# Substitutions in a minibinder against an SCP-like protein

The target was an SCP-like protein from Eubacteriales.

Target sequence: MVQLVNQEREKAGLQPLSISRSAEAAALIRSKEIENSFSHTRPNGSSFSTALKEQGVSYRSSGENIAWGQKTPEQVMQGWMNSPGHRANILNANFTAIGVGYYRNAAGVNYWTQLFIG

Starting binder sequence: MRKFSFKASKYKDEDGKTVWYVEVRADDDVIPAEFVGISYEELKKRLKENFGGLLTEEEIEKIANAFQ

Structure prediction before any mutation:
């Protein structure tokens, strides 16, 4: 996933995103939450960014892309890059790091999260 | 024909920094953005950077005005 993101950023003349392990932990939590509530508002009513704060992440800006159902990282990336808003998060020059989450439930359904910080 | 709406929230975090939160609905896309510890002038710049490819200048200005 991160490799695919940085390939798209390189094509656009942008610096690669570094991996934030704390944002990665937050993204995994978010991937599980979106199974039950597919929204940038968390099940407890707070914004997605509180997951970052819970992991101790500091930032001046954050963003989130979420998806479910796609079978491969390539498929979900293609979908996000074909969406102007999701594409804008991936190609945002103000983000410096990314955390990626992936969760597959018992029925085999995949849930995908990108958390961006800058 | 195009659907556009947004939610905007401004508050102070526990460190006293201003948090600017926006969630944009444009057609079928729902895209959030959050900014921490920046001025309103910088916020206007960031909204254009984040949403300039998704929203018109008028739509972005409507979001910026909602924070005032």
């Amino acid at each position: 996933m991160v490799q695919l993101v940085n390939q798209e950023r390189e094509k656009a003349g942008l610096q690669p995103l570094s991996i934030s392990r704390s944002a990665e932990a937050a993204a995994l939590i978010r991937s599980k939450e979106i199974e039950n509530s597919f929204s940038h508002t968390r099940p407890n009513g707070s914004s997605f960014s509180t997951a970052l704060k819970e992991q101790g992440v500091s930032y001046r800006s954050s963003g989130e892309n979420i998806a479910w159902g796609q079978k491969t990282p390539e498929q979900v990336m293609q979908g996000w890059m074909n969406s102007p808003g999701h594409r804008a998060n991936i190609l945002n020059a103000n983000f410096t790091a990314i955390g990626v989450g992936y969760y597959r439930n018992a029925a085999g359904v995949n849930y995908w999260t990108q958390l961006f910080i800058g | 024909m195009r659907k556009f709406s947004f939610k905007a929230s401004k508050y102070k975090d526990e460190d006293g920094k201003t948090v600017w939160y926006v969630e944009v609905r444009a057609d079928d896309d729902v895209i959030p953005a959050e900014f921490v510890g920046i001025s309103y002038e910088e916020l206007k710049k960031r909204l254009k950077e984040n949403f300039g490819g998704l929203l018109t200048e008028e739509e972005i200005e409507k979001i910026a005005n909602a924070f005032q």

All structures were computed, and every statement about binding is a prediction drawn from a modeled interface rather than a measurement.

## A33H and E34H

The candidate carrying A33H and E34H was predicted to bind far worse than the starting design, which remained the baseline. On the binder's third strand, Ala33 had grazed target Ser62, while Glu34 had paired backbones with that serine and hydrogen-bonded to target Ser49 and Tyr59. Histidine may have been a poor replacement for the carboxylate, but no reliable binding pose emerged to show this.

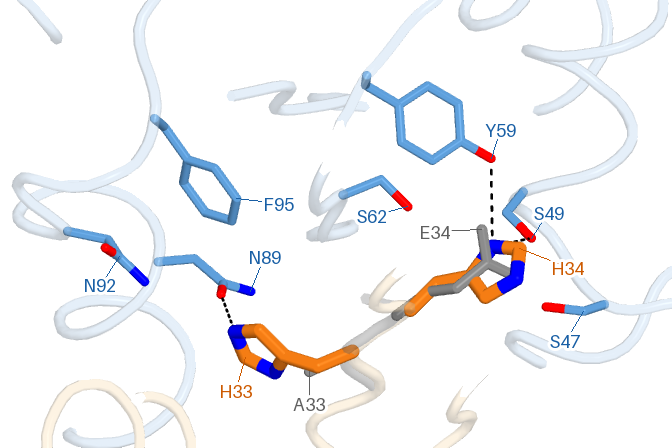
A33H and E34H near target Ser49, Tyr59 and Ser62, with old side chains in gray, new ones in orange and target residues in blue. These views use one predicted model apiece and draw its polar contacts as dashes; the text follows the consensus of the predictions, so the two can differ.

## P32L and I38R

P32L with I38R was expected to reduce affinity sharply and was discarded. Binder Pro32, in the third strand, had nestled against target His40, Phe48 and Glu64, and binder loop residue Ile38 had brushed target Arg60. The candidate could not be placed with confidence. Leucine may have fitted poorly in place of the compact ring, or the new arginine may have been repelled by target Arg60.

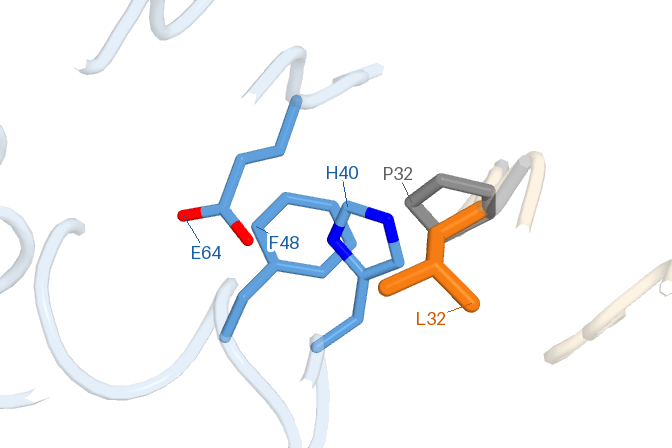
P32L overlaid on the baseline pose, with target His40, Phe48 and Glu64.

## G37L and L54M

With the loop substitutions G37L and L54M, the binder was predicted to bind worse, and neither was kept. Binder Leu37 only skimmed target Arg60, as glycine had, and binder Met54 rested on target Gly85, as leucine had. These contacts did not explain the decline.

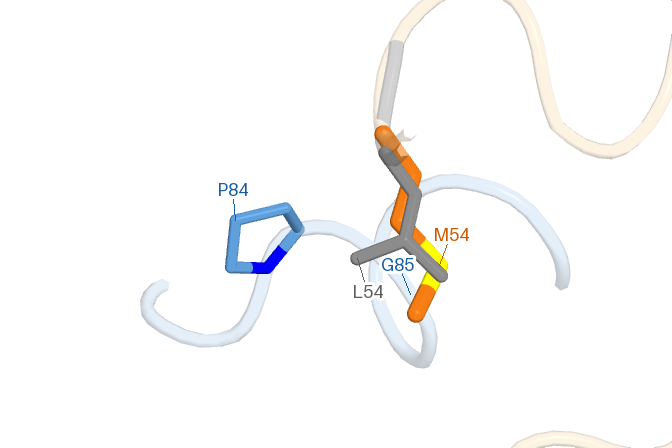
L54M beside target Pro84 and Gly85.

## Y21Q and E34Y

Combining Y21Q and E34Y gave a candidate predicted to bind far worse, so the baseline stood. Binder Tyr21, on the second strand, had lain against target Ser47 and Phe48. Glutamine removed that aromatic surface, while tyrosine at binder position 34 put a bulky ring where a carboxylate had accepted hydrogen bonds. Either could explain why no dependable complex was obtained.

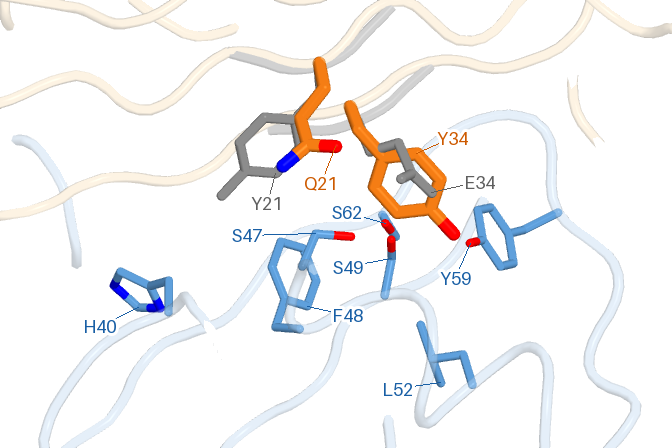
Y21Q and E34Y overlaid on the baseline pose, with target Ser47, Phe48, Ser49 and Tyr59.

## E34I and V36E

E34I and V36E were expected to reduce affinity greatly and were dropped. Binder Val36 had leaned on target Tyr59 and formed a backbone hydrogen bond with target Arg60. The pair reversed the order of an acidic and a hydrophobic side chain along the third strand, and the binding pose became uncertain. Isoleucine could not have supplied the side-chain hydrogen bonds of binder Glu34, a plausible cost.

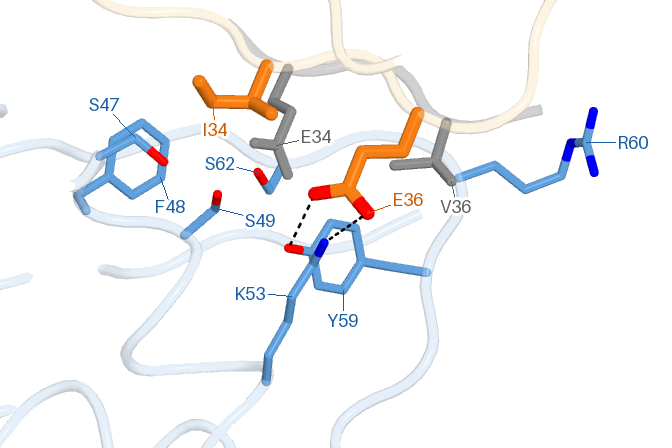
E34I and V36E near target Ser49, Lys53, Tyr59 and Arg60.

## E23M and P32V

The candidate with E23M and P32V was predicted to bind far worse and was set aside. Binder Glu23, on the second strand, had made only glancing contact with target His40 and Thr41, whereas binder Pro32 had been well packed. Loss of the proline thus seemed the likelier cause, although there was no trustworthy pose to examine.

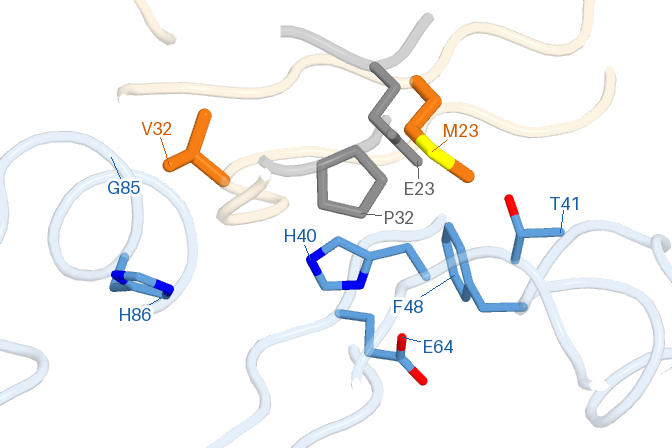
E23M and P32V overlaid on the baseline pose, with target His40, Thr41, Phe48 and Glu64.

## V36I and L54W

V36I with L54W was expected to enhance affinity, and this candidate became the baseline. Binder Ile36 kept the contacts of valine and added packing against target Arg60. Binder Trp54 covered target Pro84 as well as Gly85, plausibly because a broad, flat ring suits the surface of a proline and a glycine. Binder Asp29 also gained hydrogen bonds to target His86 and the backbone of target Gly85. Neither substitution could be credited alone.

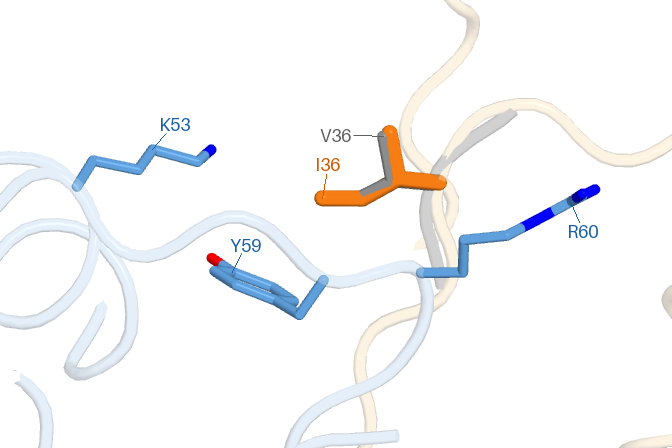
V36I beside target Lys53, Tyr59 and Arg60.

## Y21W and E34R

Adding Y21W and E34R produced a candidate predicted to bind far worse, and both were rejected. In the new baseline, binder Glu34 also formed a salt bridge with target Lys53, which arginine would have replaced with like charges. Tryptophan at binder position 21 may also have crowded target Ser47 and Phe48. Both explanations remained tentative, as the binder's placement was unresolved.

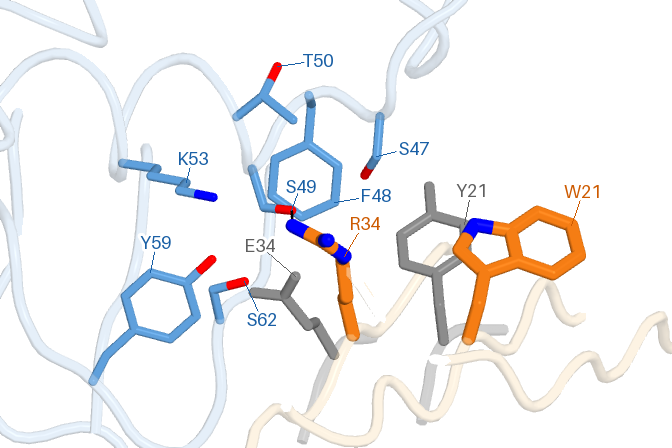
Y21W and E34R near target Ser47, Phe48, Lys53 and Tyr59.

## E23R and I36V

E23R with the reversion I36V was expected to reduce affinity, leaving the baseline unchanged. Binder Arg23 gained a hydrogen bond to target Thr41, but binder Val36 no longer packed against target Arg60. Binder Pro32 also lost its packing with target Glu64, and binder Glu34 lost a hydrogen bond to target Ser62. The added polar contact was apparently not enough to offset the other changes.

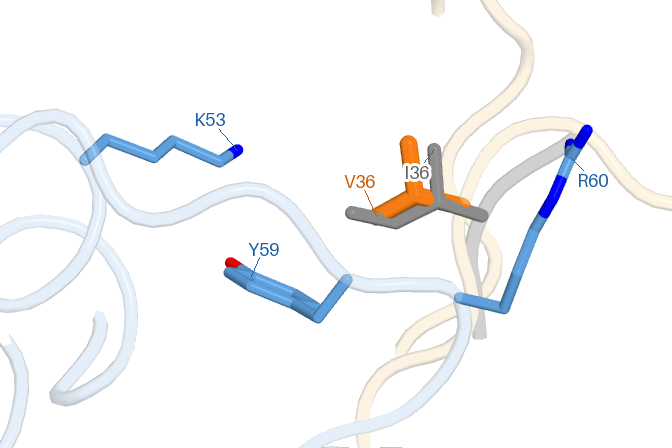
I36V beside target Lys53, Tyr59 and Arg60.

## D29G and I36E

The D29G and I36E candidate was predicted to bind worse and was not retained. Glycine gave up the hydrogen bonds from binder Asp29, on the third strand, to target Ser83, Gly85 and His86, although binder Asp28 took over the bond to the serine. Binder Glu36 formed a salt bridge with target Lys53 while binder Glu34 lost its own, suggesting that the two carboxylates competed for one partner.

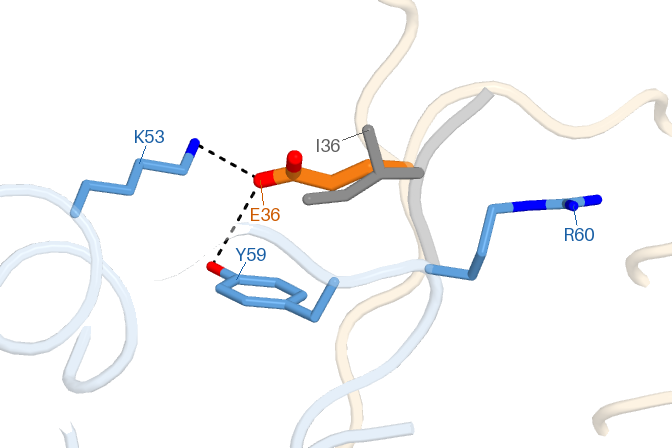
I36E beside target Lys53, Tyr59 and Arg60.

## V19I and P32V

A large reduction in affinity was expected from V19I and P32V, so neither was adopted. Binder Val19, on the second strand, had made no consistent contact with the target. As with the earlier P32V candidate, no convincing pose was found, which strengthened the inference that proline's ring or its backbone restraint suited the site beside target His40 and Phe48.

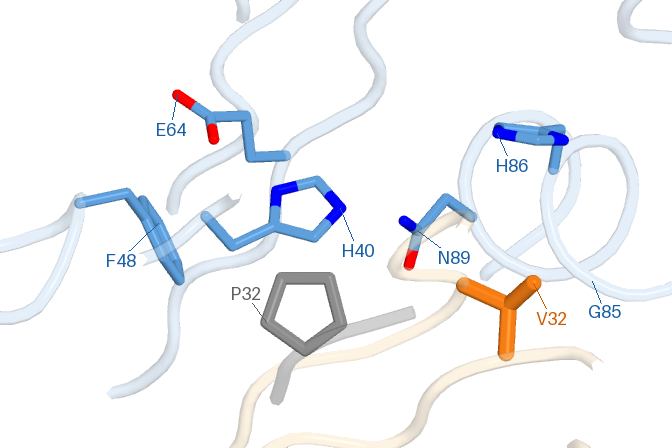
P32V overlaid on the baseline pose, with target His40, Phe48, Glu64 and His86.

## E23I and N50Q

With E23I and N50Q, the candidate was predicted to bind better, and both entered the baseline. In the binder's first helix, Asn50 had hydrogen-bonded to target Asn92. Gln50 kept that bond, packed against the same residue and added a hydrogen bond to target Asn89, while binder Ile23 merely grazed target Thr41. The longer reach of the amide offered the clearer explanation, though it was not tested alone. Binder Asp29 meanwhile lost its contacts with target His86.

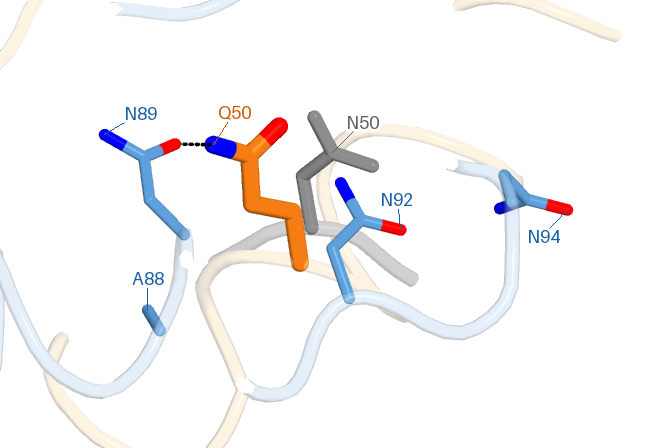
N50Q among target Ala88, Asn89, Asn92 and Asn94.

## A33V and I38L

A33V and I38L were expected to reduce affinity substantially and were not carried forward. Binder Val33 lightly touched target Asn89 in addition to Ser62, and binder Leu38 stayed at the fringe of target Arg60. Binder Pro32 lost its packing with target Glu64. Extra bulk beside the proline may have disturbed the strand, but these modest changes did not account for so large an effect.

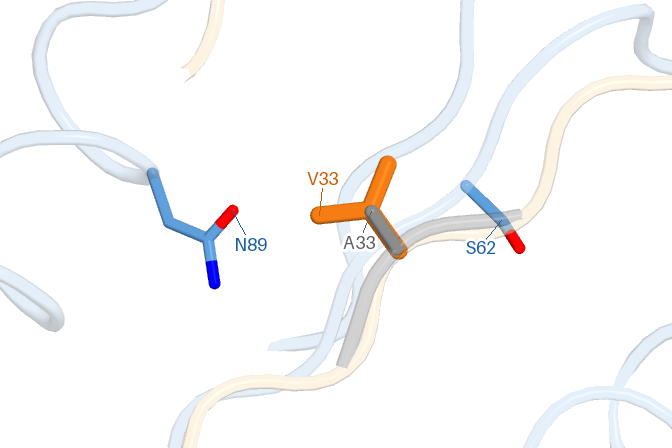
A33V beside target Ser62 and Asn89.

## P32R and E34V

The candidate bearing P32R and E34V was predicted to bind far worse and was discarded. A long, charged side chain replaced the proline against target His40 and Phe48, and valine removed the carboxylate that had engaged target Ser49, Lys53 and Tyr59. The lack of a credible pose echoed earlier candidates altered at either position.

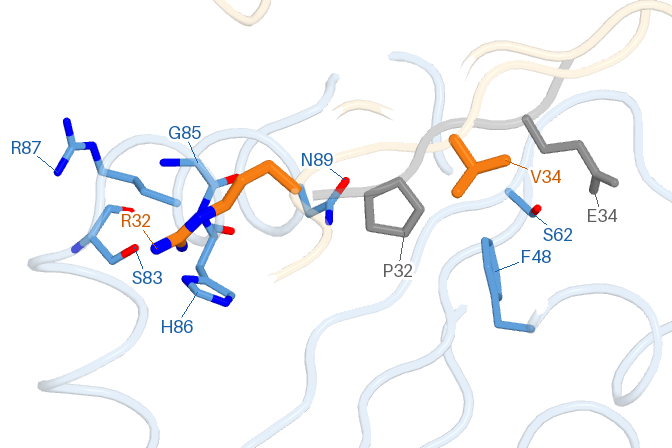
P32R and E34V overlaid on the baseline pose, with target Phe48, Ser62 and His86.

## E34S and R46Y

E34S with R46Y was expected to reduce affinity, and the baseline was kept. Binder Ser34 preserved the hydrogen bond to target Ser49 and the backbone pairing with target Ser62, and it packed against target Phe48, but it lost target Lys53 and Tyr59. In the binder's first helix, Tyr46 rested on target Ser61, whereas arginine had rested on target Asn94. A small hydroxyl seemed to fill part of glutamate's role, perhaps helped by a new salt bridge from binder Asp13 to target Lys53.

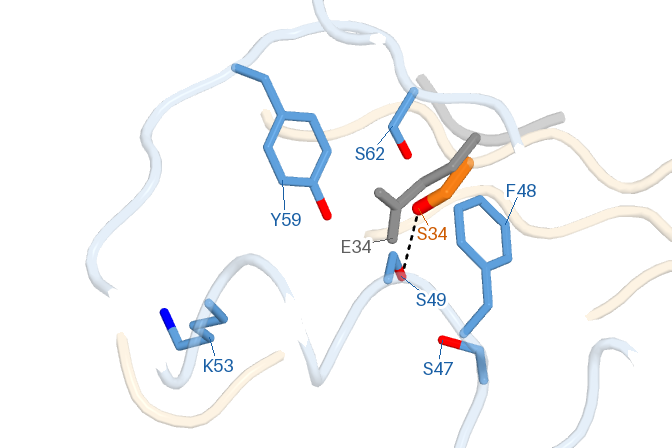
E34S near target Phe48, Ser49, Lys53, Tyr59 and Ser62.

## F35Y and I36V

F35Y and I36V yielded a candidate predicted to bind better, which became the baseline. Binder Tyr35 lay against target Ser61, as phenylalanine had. Binder Val36 gave up packing with target Arg60, but binder Ile38 now packed there, and binder Arg46 gained a hydrogen bond to target Ser61. Because I36V had earlier accompanied a predicted decline, the tyrosine was the likelier contributor, possibly by repositioning its neighbors.

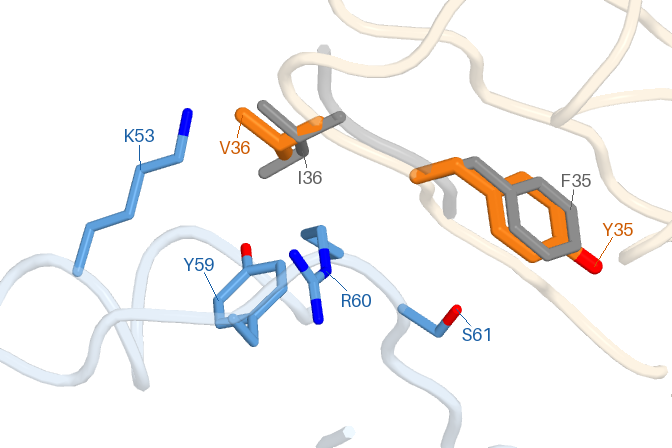
F35Y and I36V beside target Tyr59, Arg60 and Ser61.

## I38Q and W54T

Together, I38Q and W54T were expected to reduce affinity markedly, and both were dropped. Binder Gln38 added hydrogen bonds to target Ser61 and the backbone of target Arg60, while binder Arg46 lost its bond to that serine. Binder Thr54 scarcely reached target Pro84 and Gly85, so the loss of tryptophan's broad contact may have outweighed the new bonds.

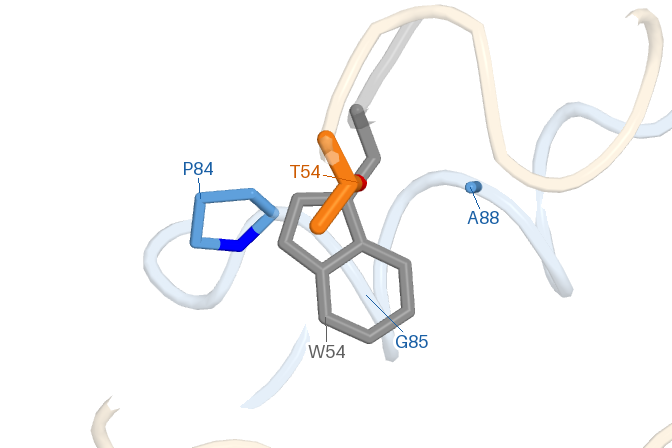
W54T beside target Pro84, Gly85 and Ala88.

## V30I and E49L

The V30I and E49L candidate was predicted to bind about as well as the baseline and did not replace it. Binder Ile30 kept the hydrogen bond to target His40, which came from the binder's backbone and so did not need valine. In the binder's first helix, Leu49 packed against target Asn94, where glutamate had also reached target Ala93. Both positions appeared to tolerate these substitutions.

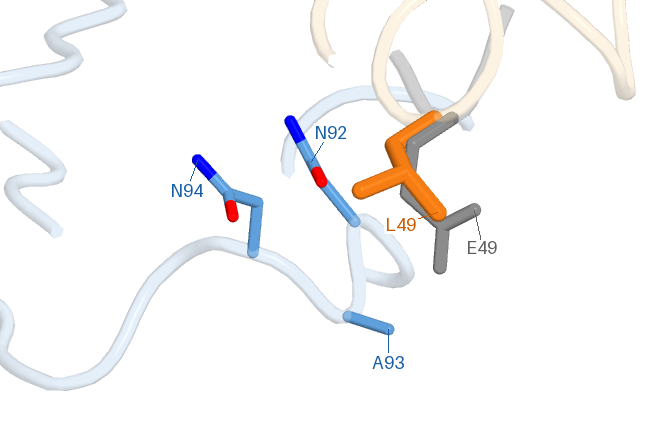
E49L near target Asn92, Ala93 and Asn94.

## Y21W and W54K

With Y21W and W54K, the binder was predicted to bind far worse, and the baseline stood. Tryptophan enlarged the ring that had met target Ser47 and Phe48, while flexible, charged lysine replaced the ring over target Pro84 and Gly85. No reliable pose resulted, and either substitution could have been responsible.

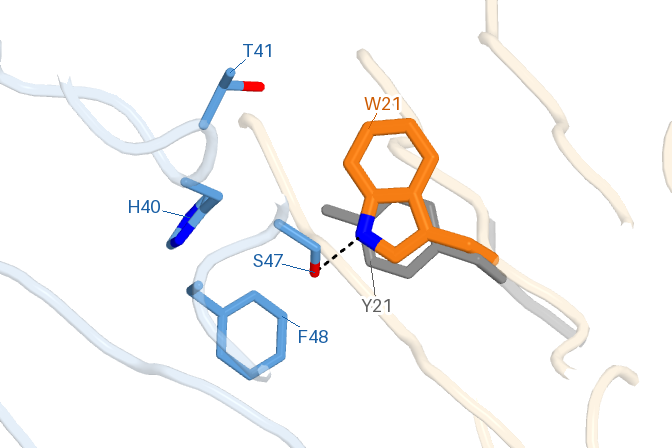
Y21W near target His40, Thr41, Ser47 and Phe48.

## The design with E23I, F35Y, N50Q and L54W

The best design carried E23I, F35Y, N50Q and L54W, with position 36 returned to valine. It was predicted to bind far better than the starting design, and its interface was modeled with confidence.

Final binder sequence: MRKFSFKASKYKDEDGKTVWYVIVRADDDVIPAEYVGISYEELKKRLKEQFGGWLTEEEIEKIANAFQ

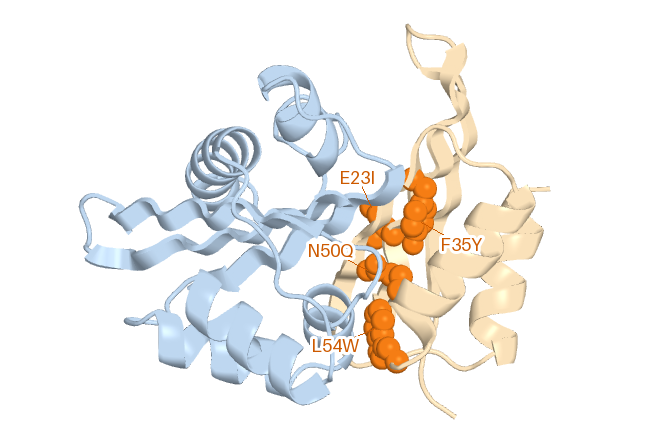
The final complex, with the target in pale blue, the binder in pale orange and side chains that differ from the start as orange spheres.

The predictions favored an interface built on the binder's third strand, with backbone hydrogen bonds from positions 30, 34 and 36 to target His40, Ser62 and Arg60, respectively. Along that strand, they favored Asp29 for hydrogen bonds to target Ser83 and Gly85, Pro32 against target His40 and Phe48, a small Ala33, and Glu34 for target Ser49 and Tyr59. An aromatic residue at binder position 35, preferably tyrosine, suited target Ser61, and valine or isoleucine at 36 suited target Tyr59. Binder Ile31 packed against target Gly85 and His86 but was never varied.

Around the strand, the favored binder residues were Tyr21 against target Ser47 and Phe48, Ile38 against target Arg60, the long amide of Gln50 for target Asn89 and Asn92, and the broad ring of Trp54 over target Pro84 and Gly85. Since substitutions always came in pairs, each preference was an inference. The predictions argued most consistently against replacing binder Pro32 or Glu34, and also against changing Tyr21 or Ile38, enlarging Ala33, placing an acid at 36, or putting a small polar or charged side chain at 54.